# A nanobody against DNA polymerase V, side chain by side chain

The site on DNA polymerase V considered here posed a problem of mixed chemistry. Hydrophobic side chains on a helix and neighbouring strands lay among glutamines, charged residues and exposed backbone. A binder had to cover the greasy surface without stripping water from polar groups and leaving them unpaired. All structures and outcomes below came from computation and are plausible but untested predictions.

Target sequence: MPRTADIKTAFIAAIQLNPKGYQYLRTESFIEKLREYNWHFTRSDANAWIKRYQQDFVDKTTDHSDNRYWILRNMGRVQ

Starting nanobody (VHH): QVQLVESGGGLVQAGGSLRLSCAASGSISLIVTMGWYRQAPGKQRELVAAIVNGTKLVYGDFVKGRFTISRGNAKNTVYLQMNSLSVEDTAVYYCAALDLLITGVVEQYWGQGTQVTVSS

Folding the sequences together gives this model.
Amino acid sequence: MPRTADIKTAFIAAIQLNPKGYQYLRTESFIEKLREYNWHFTRSDANAWIKRYQQDFVDKTTDHSDNRYWILRNMGRVQ
Amino acid sequence: QVQLVESGGGLVQAGGSLRLSCAASGSISLIVTMGWYRQAPGKQRELVAAIVNGTKLVYGDFVKGRFTISRGNAKNTVYLQMNSLSVEDTAVYYCAALDLLITGVVEQYWGQGTQVTVSS
């Protein structure tokens, strides 16, 4: 049985850093990490979870995809 | 509460090297990212180098192989080896850490900064 604590662990493992200095993740990357813990989220489930529990990550998707582009807001003076 | 302490900055001639260090202390939960940003006068803060999830190294595009980030023996220490420095590298270098609290909130911490000045 997968553990609920592994959901947050999977989210952390999906966080990336781009060379411009923004912390981000894609919804599919979160889903892929969740699968490693035997959690099976749809994109809708993953996006709802991020929106509910990771409010400092803001949706900056430009292409209408459900594979959302989530960026950590307020990295000081990095913009 | 987490505190980041930088050291190793200073004045160096062009072509020279410096090594910066940063140690995190305090009530640390889980550091997701730790690394270095810099800010030159009149410019925005930009990524220099970071370690993500303890294993993945990411460098700003301007680094072009000249700088190397590494971990210290303790998980909460990082070093930045800066080689082949030029006057364009003159900036305040800030240590930064991203800590994920058990509440699920992500906390960002910044050091006070250390000045690096490269003279020709």
């Amino acid at each position: 049985m997968p553990r609920t604590a592994d959901i947050k662990t999977a989210f952390i493992a999906a966080i990336q850093l781009n060379p411009k200095g923004y912390q981000y993740l894609r919804t599919e990357s979160f889903i892929e990490k969740l699968r490693e813990y035997n959690w099976h989220f749809t994109r809708s489930d993953a996006n709802a979870w991020i929106k509910r529990y990771q409010q400092d990550f803001v949706d900056k998707t430009t292409d209408h995809s459900d594979n959302r582009y989530w960026i950590l807001r307020n990295m000081g003076r990095v913009q | 509460q987490v505190q980041l302490v930088e050291s190793g900055g200073g004045l160096v001639q062009a072509g020279g090297s410096l090594r910066l260090s940063c140690a995190a202390s305090g009530s640390i939960s889980l550091i997701v990212t730790m690394g270095w940003y810099r800010q030159a006068p009149g410019k925005q803060r930009e990524l220099v180098a970071a370690i993500v999830n303890g294993t993945k190294l990411v460098y700003g595009d301007f680094v072009k192989g000249r700088f190397t980030i590494s971990r210290g023996n303790a998980k909460n220490t990082v070093y930045l080896q800066m080689n082949s420095l030029s006057v364009e590298d003159t900036a305040v270098y800030y240590c930064a850490a991203l800590d994920l609290l058990i509440t699920g909130v992500v906390e960002q911490y910044w050091g006070q900064g250390t000045q690096v000045t490269v003279s020709s």

Residues are numbered sequentially along each chain, without an antibody numbering scheme. Of the binder's three variable loops, CDR1 initially lay against target I12, I15 and Q23, CDR2 met target I12 and L17, and CDR3 stretched from target K8 to L72 and R73. The framework covered target loop residues around G21 and M75. Each step mutated the parent, meaning the best design up to that point.

## CDR2 and CDR3 along the target's helix and strands

Step 1 made the change A50M+V58I, and the predicted hold on the target became far looser. Binder A50 had only grazed target L17, while binder V58 rested against it. The variant could not be placed reliably on the target, so its contacts were unknown. Crowding around L17 was a reasonable inference, although neither mutation could be blamed alone. The starting design remained the parent.

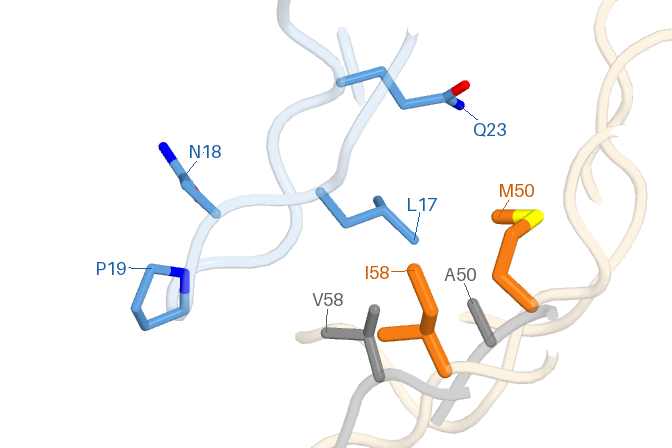
A50M+V58I beside target L17, N18, P19 and Q23, with old side chains in gray, new ones in orange and target residues in blue. Dashes in these pictures mark polar contacts in a single prediction; some don't hold up in repeat predictions, and the text doesn't count them.

Introduced in step 2, V106M gave a predicted affinity that was about conserved. Valine had leaned on target L72, whereas the longer, flexible methionine reached target F11, I15 and F57. Meanwhile the backbone of binder I102 lost its hydrogen bond to target K8. Gains and losses may have cancelled, and the mutation was not kept.

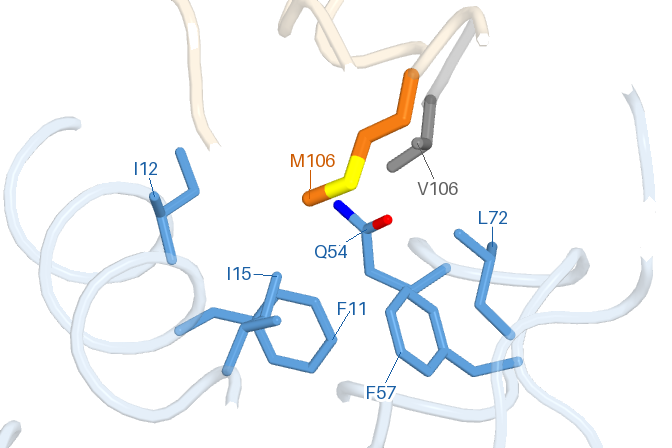
V106M among target F11, I15, F57 and L72.

The variant of step 3, N53H, showed a gain in predicted affinity. Asparagine had hydrogen-bonded to the backbone of target I12. Histidine bonded instead to the backbone of target A13 and I15 and lay against A13. Its ring offers both polar nitrogens and a flat face, which probably suited this exposed end of the helix. Although the bond from binder I102 to target K8 disappeared, the variant became the parent.

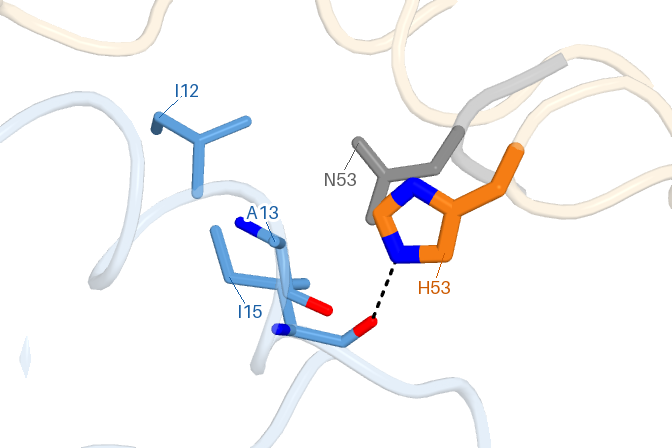
N53H beside target I12, A13 and I15.

After H53Y+Q108I in step 4, the modelled interface was much less stable. In the parent, binder H53 had bonded to the target backbone and binder Q108 had rested on target M75. No trustworthy arrangement emerged for the variant, so contacts could not show which mutation did the harm. Both were discarded.

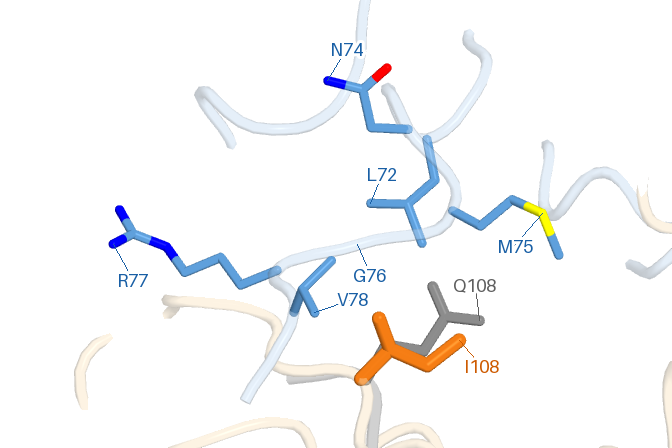
Q108I near target L72, M75 and V78.

The thing to know about V52L, step 5, is that it left the predicted interaction essentially alone. Valine had covered target L17, while the longer leucine met target I15 and Q16, and binder K56 gained a hydrogen bond to Q16. This looked like an even trade of neighbouring surfaces, and the parent kept V52.

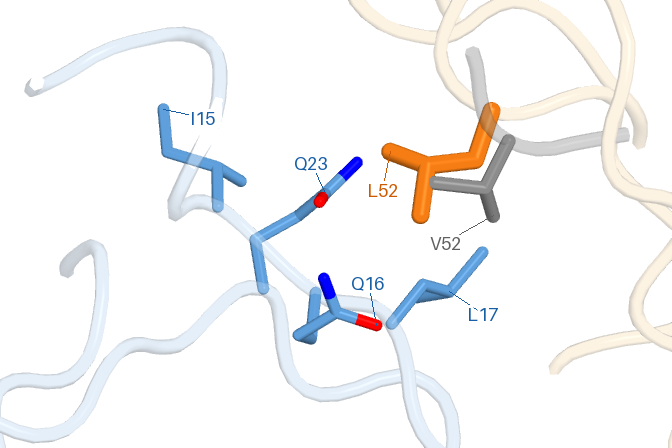
V52L with target I15, Q16, L17 and Q23.

In step 6 the change was H53F, and its computed effect was a far looser hold. Phenylalanine retains a flat ring but has no nitrogens with which to bond to the backbone of target A13 and I15. That might have accounted for the loss, but the variant yielded no dependable structure in which to check. H53 stayed.

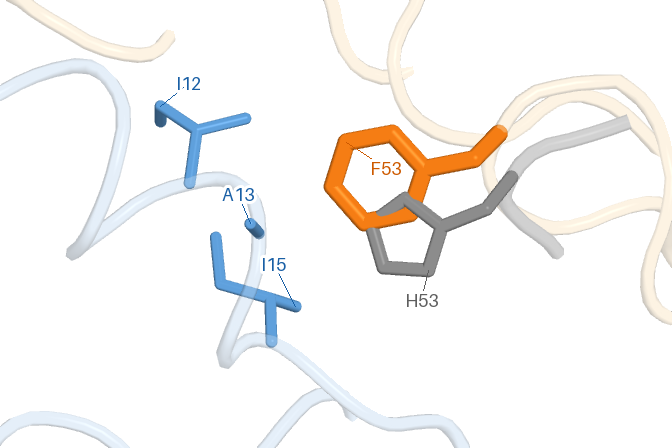
H53F next to target I12, A13 and I15.

## CDR1 and its neighbours around target I12

With V32I+V106T introduced in step 7, predicted affinity was roughly conserved. Binder I32 covered target I12 and I15 just as valine had. Binder V106, which in this parent sat against target F57, became a similarly shaped but more polar threonine that only skimmed target Q54, D56, F57 and L72. Binder Y37 and Q108 also drew away from target M75. The contacts did not explain why these losses cost so little. The parent was unchanged.

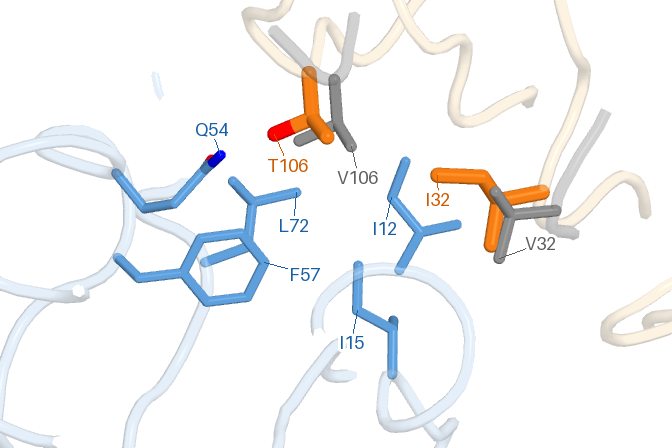
V32I+V106T with target I12, I15, Q54, F57 and L72.

The predicted interface after V32P+H53W, step 8, was about as stable as before. Proline kept contact with target I12 but not I15, and tryptophan lay on target A13 without histidine's hydrogen bonds. Binder T33 let go of target Q23. In exchange, binder L98, L100 and V106 gained packing against target I12, K8 and F11, respectively. Closer CDR3 packing may have compensated, so histidine was evidently replaceable in at least this combination. Neither mutation was carried forward.

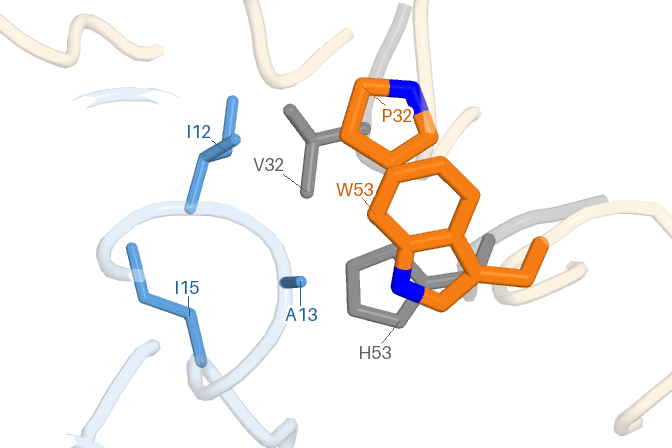
V32P+H53W beside target I12, A13 and I15.

Step 9's variant, V32I+V106I, brought a predicted affinity gain. Binder I32 again covered target I12 and I15, while binder I106 exchanged target F57 for F11 and I12 on the helix. The backbone of binder G104 gained a hydrogen bond to target K8, and binder Y37 lost contact with target M75. This variant differed from that of step 7 only at position 106, so isoleucine was favored over threonine there, probably because it fitted the hydrophobic helix face better. Whether V32I helped remained open. Both mutations entered the parent.

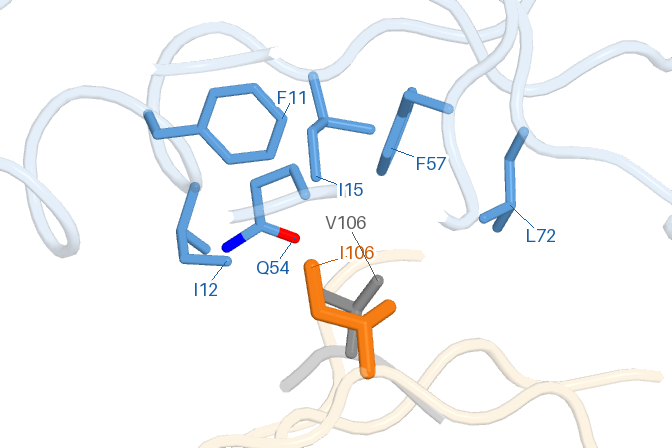
V106I among target F11, I12, I15 and F57.

The main point about L100I+I106H, step 10, is that it weakened the predicted interaction. Binder position 100 touched target I12 with either isomer. Histidine at 106 left target F11 and I12, settling against target F57 and L72 and hydrogen-bonding to Q54, while binder G104 lost its bond to target K8. The new polar contact apparently did not repay leaving the helix, though L100I might have shared the cost. The parent stood.

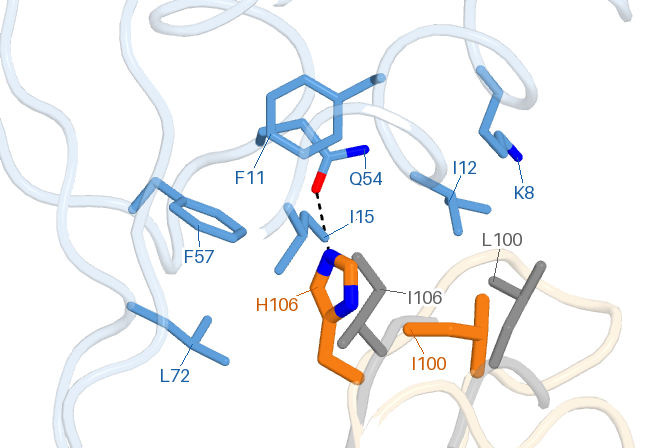
L100I+I106H with target K8, F11, I12, Q54, F57 and L72.

Step 11 brought the change I32M+H53Q, and the modelled hold was far looser. Methionine preserved the packing on target I12 and I15. Glutamine bonded to the backbone of target I12 and I15 but gave up histidine's contacts with A13. The bond to target K8 passed from binder G104 to T103, and some packing was gained elsewhere. These modest shifts did not readily explain so large a loss or assign it to either mutation. Both were dropped.

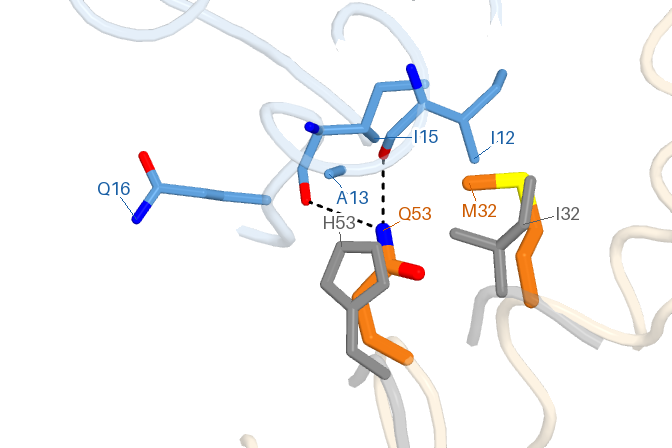
I32M+H53Q near target I12, A13, I15 and Q16.

## The strand surface around target Q23

Introduced alone in step 12, T33Y severely compromised predicted affinity. The small threonine had both touched and hydrogen-bonded to target Q23. Tyrosine also carries a hydroxyl, but at the far end of a large, rigid ring that probably did not fit the same space. No reliable complex was obtained to confirm this, and T33 was retained.

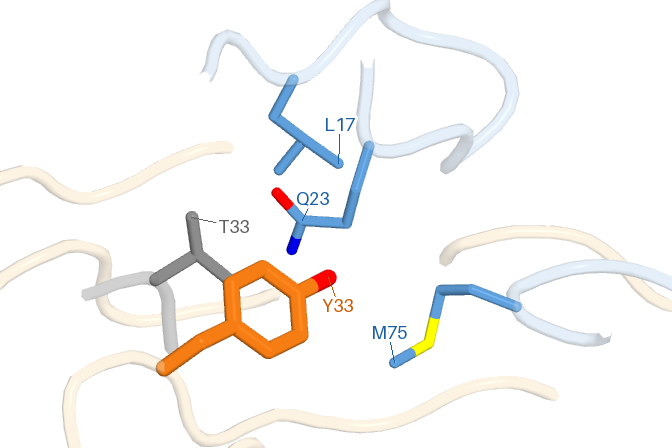
T33Y beside target L17, Q23 and M75.

The variant of step 13, L98H, showed a large loss of predicted affinity. Leucine had spanned target Q23 and L72. Histidine stayed on Q23 and added a hydrogen bond to it, but no longer reached L72. Binder I32 also lost target I15, and binder H53 lost its bond to target A13. A polar ring here seemed to unsettle the surrounding fit, and the parent kept leucine.

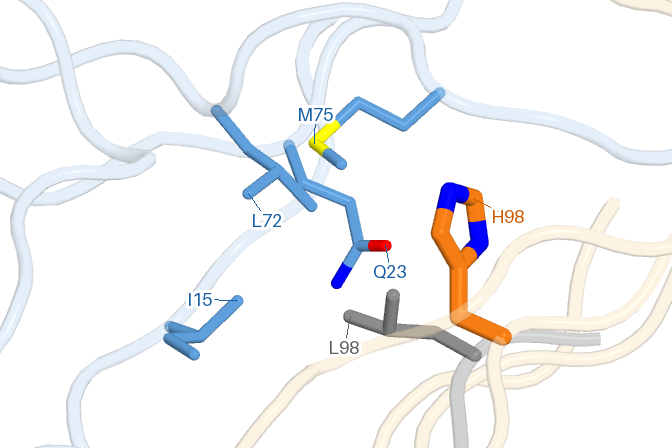
L98H among target I15, Q23, L72 and M75.

## The ends of the helix and the adjoining strands

After H53L in step 14, the computed interface was much less stable. Leucine's side chain cannot form hydrogen bonds, and it merely brushed target I12 and A13. Binder G104 also lost its bond to target K8. Renewed contacts from binder Y37 to target M75 and from binder Q108 to the backbone of target R73 apparently fell well short of compensating. The mutation was set aside.

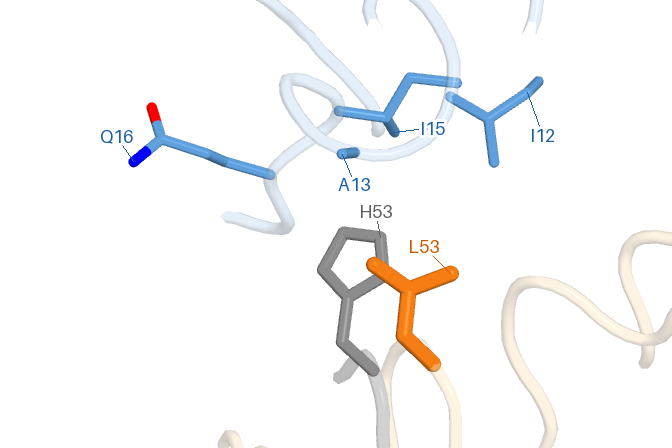
H53L next to target I12, A13, I15 and Q16.

What matters about G104K+V105K, step 15, is that it strengthened the predicted interaction. Locally little changed: binder position 104 still bonded through its backbone to target K8, and position 105 still hardly reached that residue. Farther away, binder L98 gained packing on target I15 and binder Q108 bonded to target Q23, while binder V58 left target L17. Lysines placed near a lysine offer no obvious attraction, so an altered CDR3 conformation was a likelier cause. Neither mutation could take sole credit, and both joined the parent.

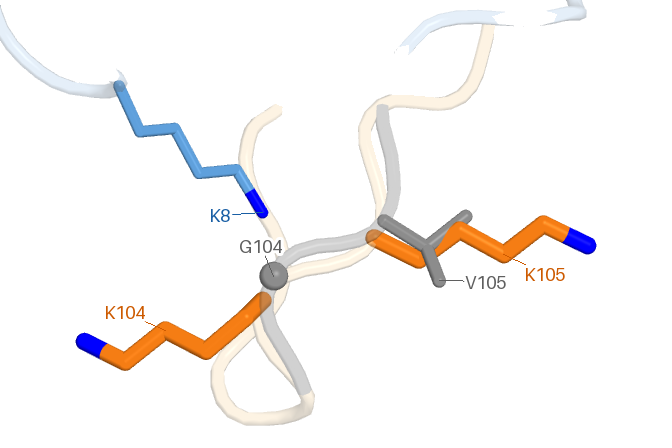
G104K+V105K beside target K8.

Step 16 applied H53F to this parent, and the expected hold was far looser. Where histidine had bonded to the backbone, phenylalanine made only glancing contact with target I12, A13 and I15. Binder I32 and L98 lost target I15, and binder K56 lost a bond to target Q16, although packing was gained on target K8, L17 and L72. As in step 6, a ring alone seemed insufficient, and H53 was kept.

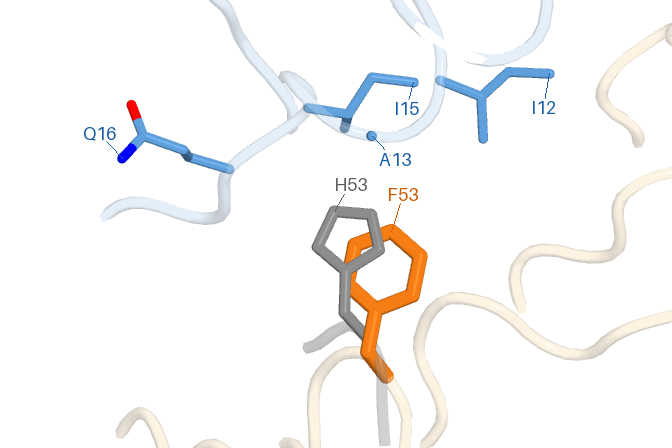
H53F with target I12, A13, I15 and Q16.

Placed in the binder in step 17, I106R left predicted affinity badly compromised. Isoleucine had nestled against target K8, F11 and I12, whereas arginine lay on target L72 and the whole binder shifted. Binder I32 lost target I12, L98 lost target I15 and K104 lost its bond to target K8, while binder W110 gained target G76 and V78. A long, charged side chain probably could not be accommodated on the hydrophobic helix face. The parent retained I106.

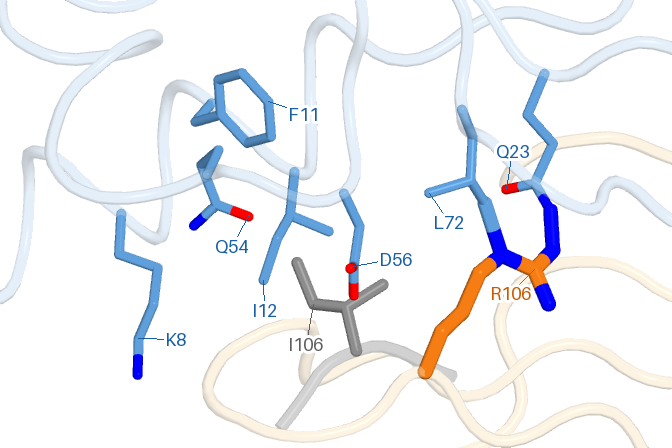
I106R among target K8, F11, I12, D56 and L72.

For T33V+K104G, the variant of step 18, the prediction was a loss of affinity. Valine has threonine's shape without its hydroxyl, and it forfeited the hydrogen bond to target Q23, only grazing that residue and L17. Glycine kept the backbone bond to target K8. However, the contacts that binder L98 and Q108 had gained in step 15 vanished, and binder I106 left target F11. Either mutation could have contributed, and neither was kept.

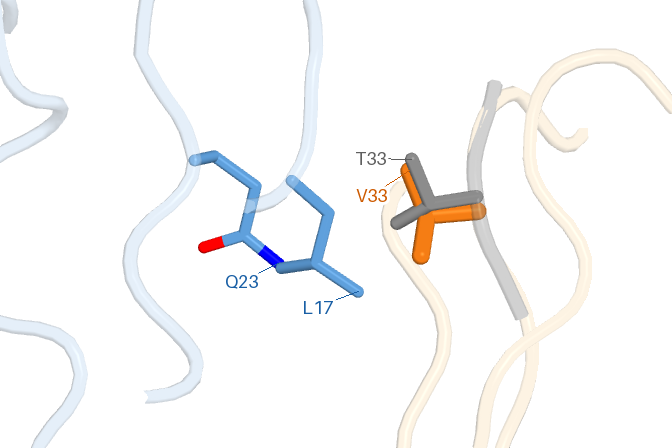
T33V beside target L17 and Q23.

## The interface as a whole

The best design of the series was the parent established in step 15. It carried V32I+N53H+G104K+V105K+V106I and was predicted to bind far better than the start.

Final sequence: QVQLVESGGGLVQAGGSLRLSCAASGSISLIITMGWYRQAPGKQRELVAAIVHGTKLVYGDFVKGRFTISRGNAKNTVYLQMNSLSVEDTAVYYCAALDLLITKKIEQYWGQGTQVTVSS

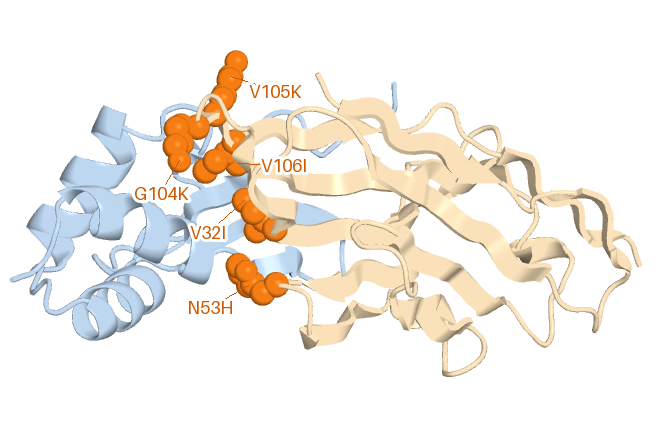
The whole final complex, with the target in pale blue, the binder in pale orange and side chains that differ from the start as orange spheres.

The predictions favored aliphatic side chains over the target's hydrophobic patch of F11, I12 and I15, supplied by binder I32, L98, L100 and I106. Beside that patch they favored compact polar groups: histidine at binder position 53 for the backbone of target A13 and I15, and threonine at binder position 33 for target Q23. Lysines at binder positions 104 and 105 were favored together, although the bond to target K8 came from the backbone. Binder Y37, R45 and L47 covered the target's loops but were never varied, so their preferences remained unknown.

The predictions argued against tyrosine at binder position 33, histidine at 98, arginine at 106, and enlarging 50 and 58 together. They also disfavored leucine or phenylalanine at 53, where the only tolerated replacement for histidine was tryptophan accompanied by V32P. At binder positions 98 and 106, variants that gained a hydrogen bond while giving up existing hydrophobic contacts were predicted to bind less well.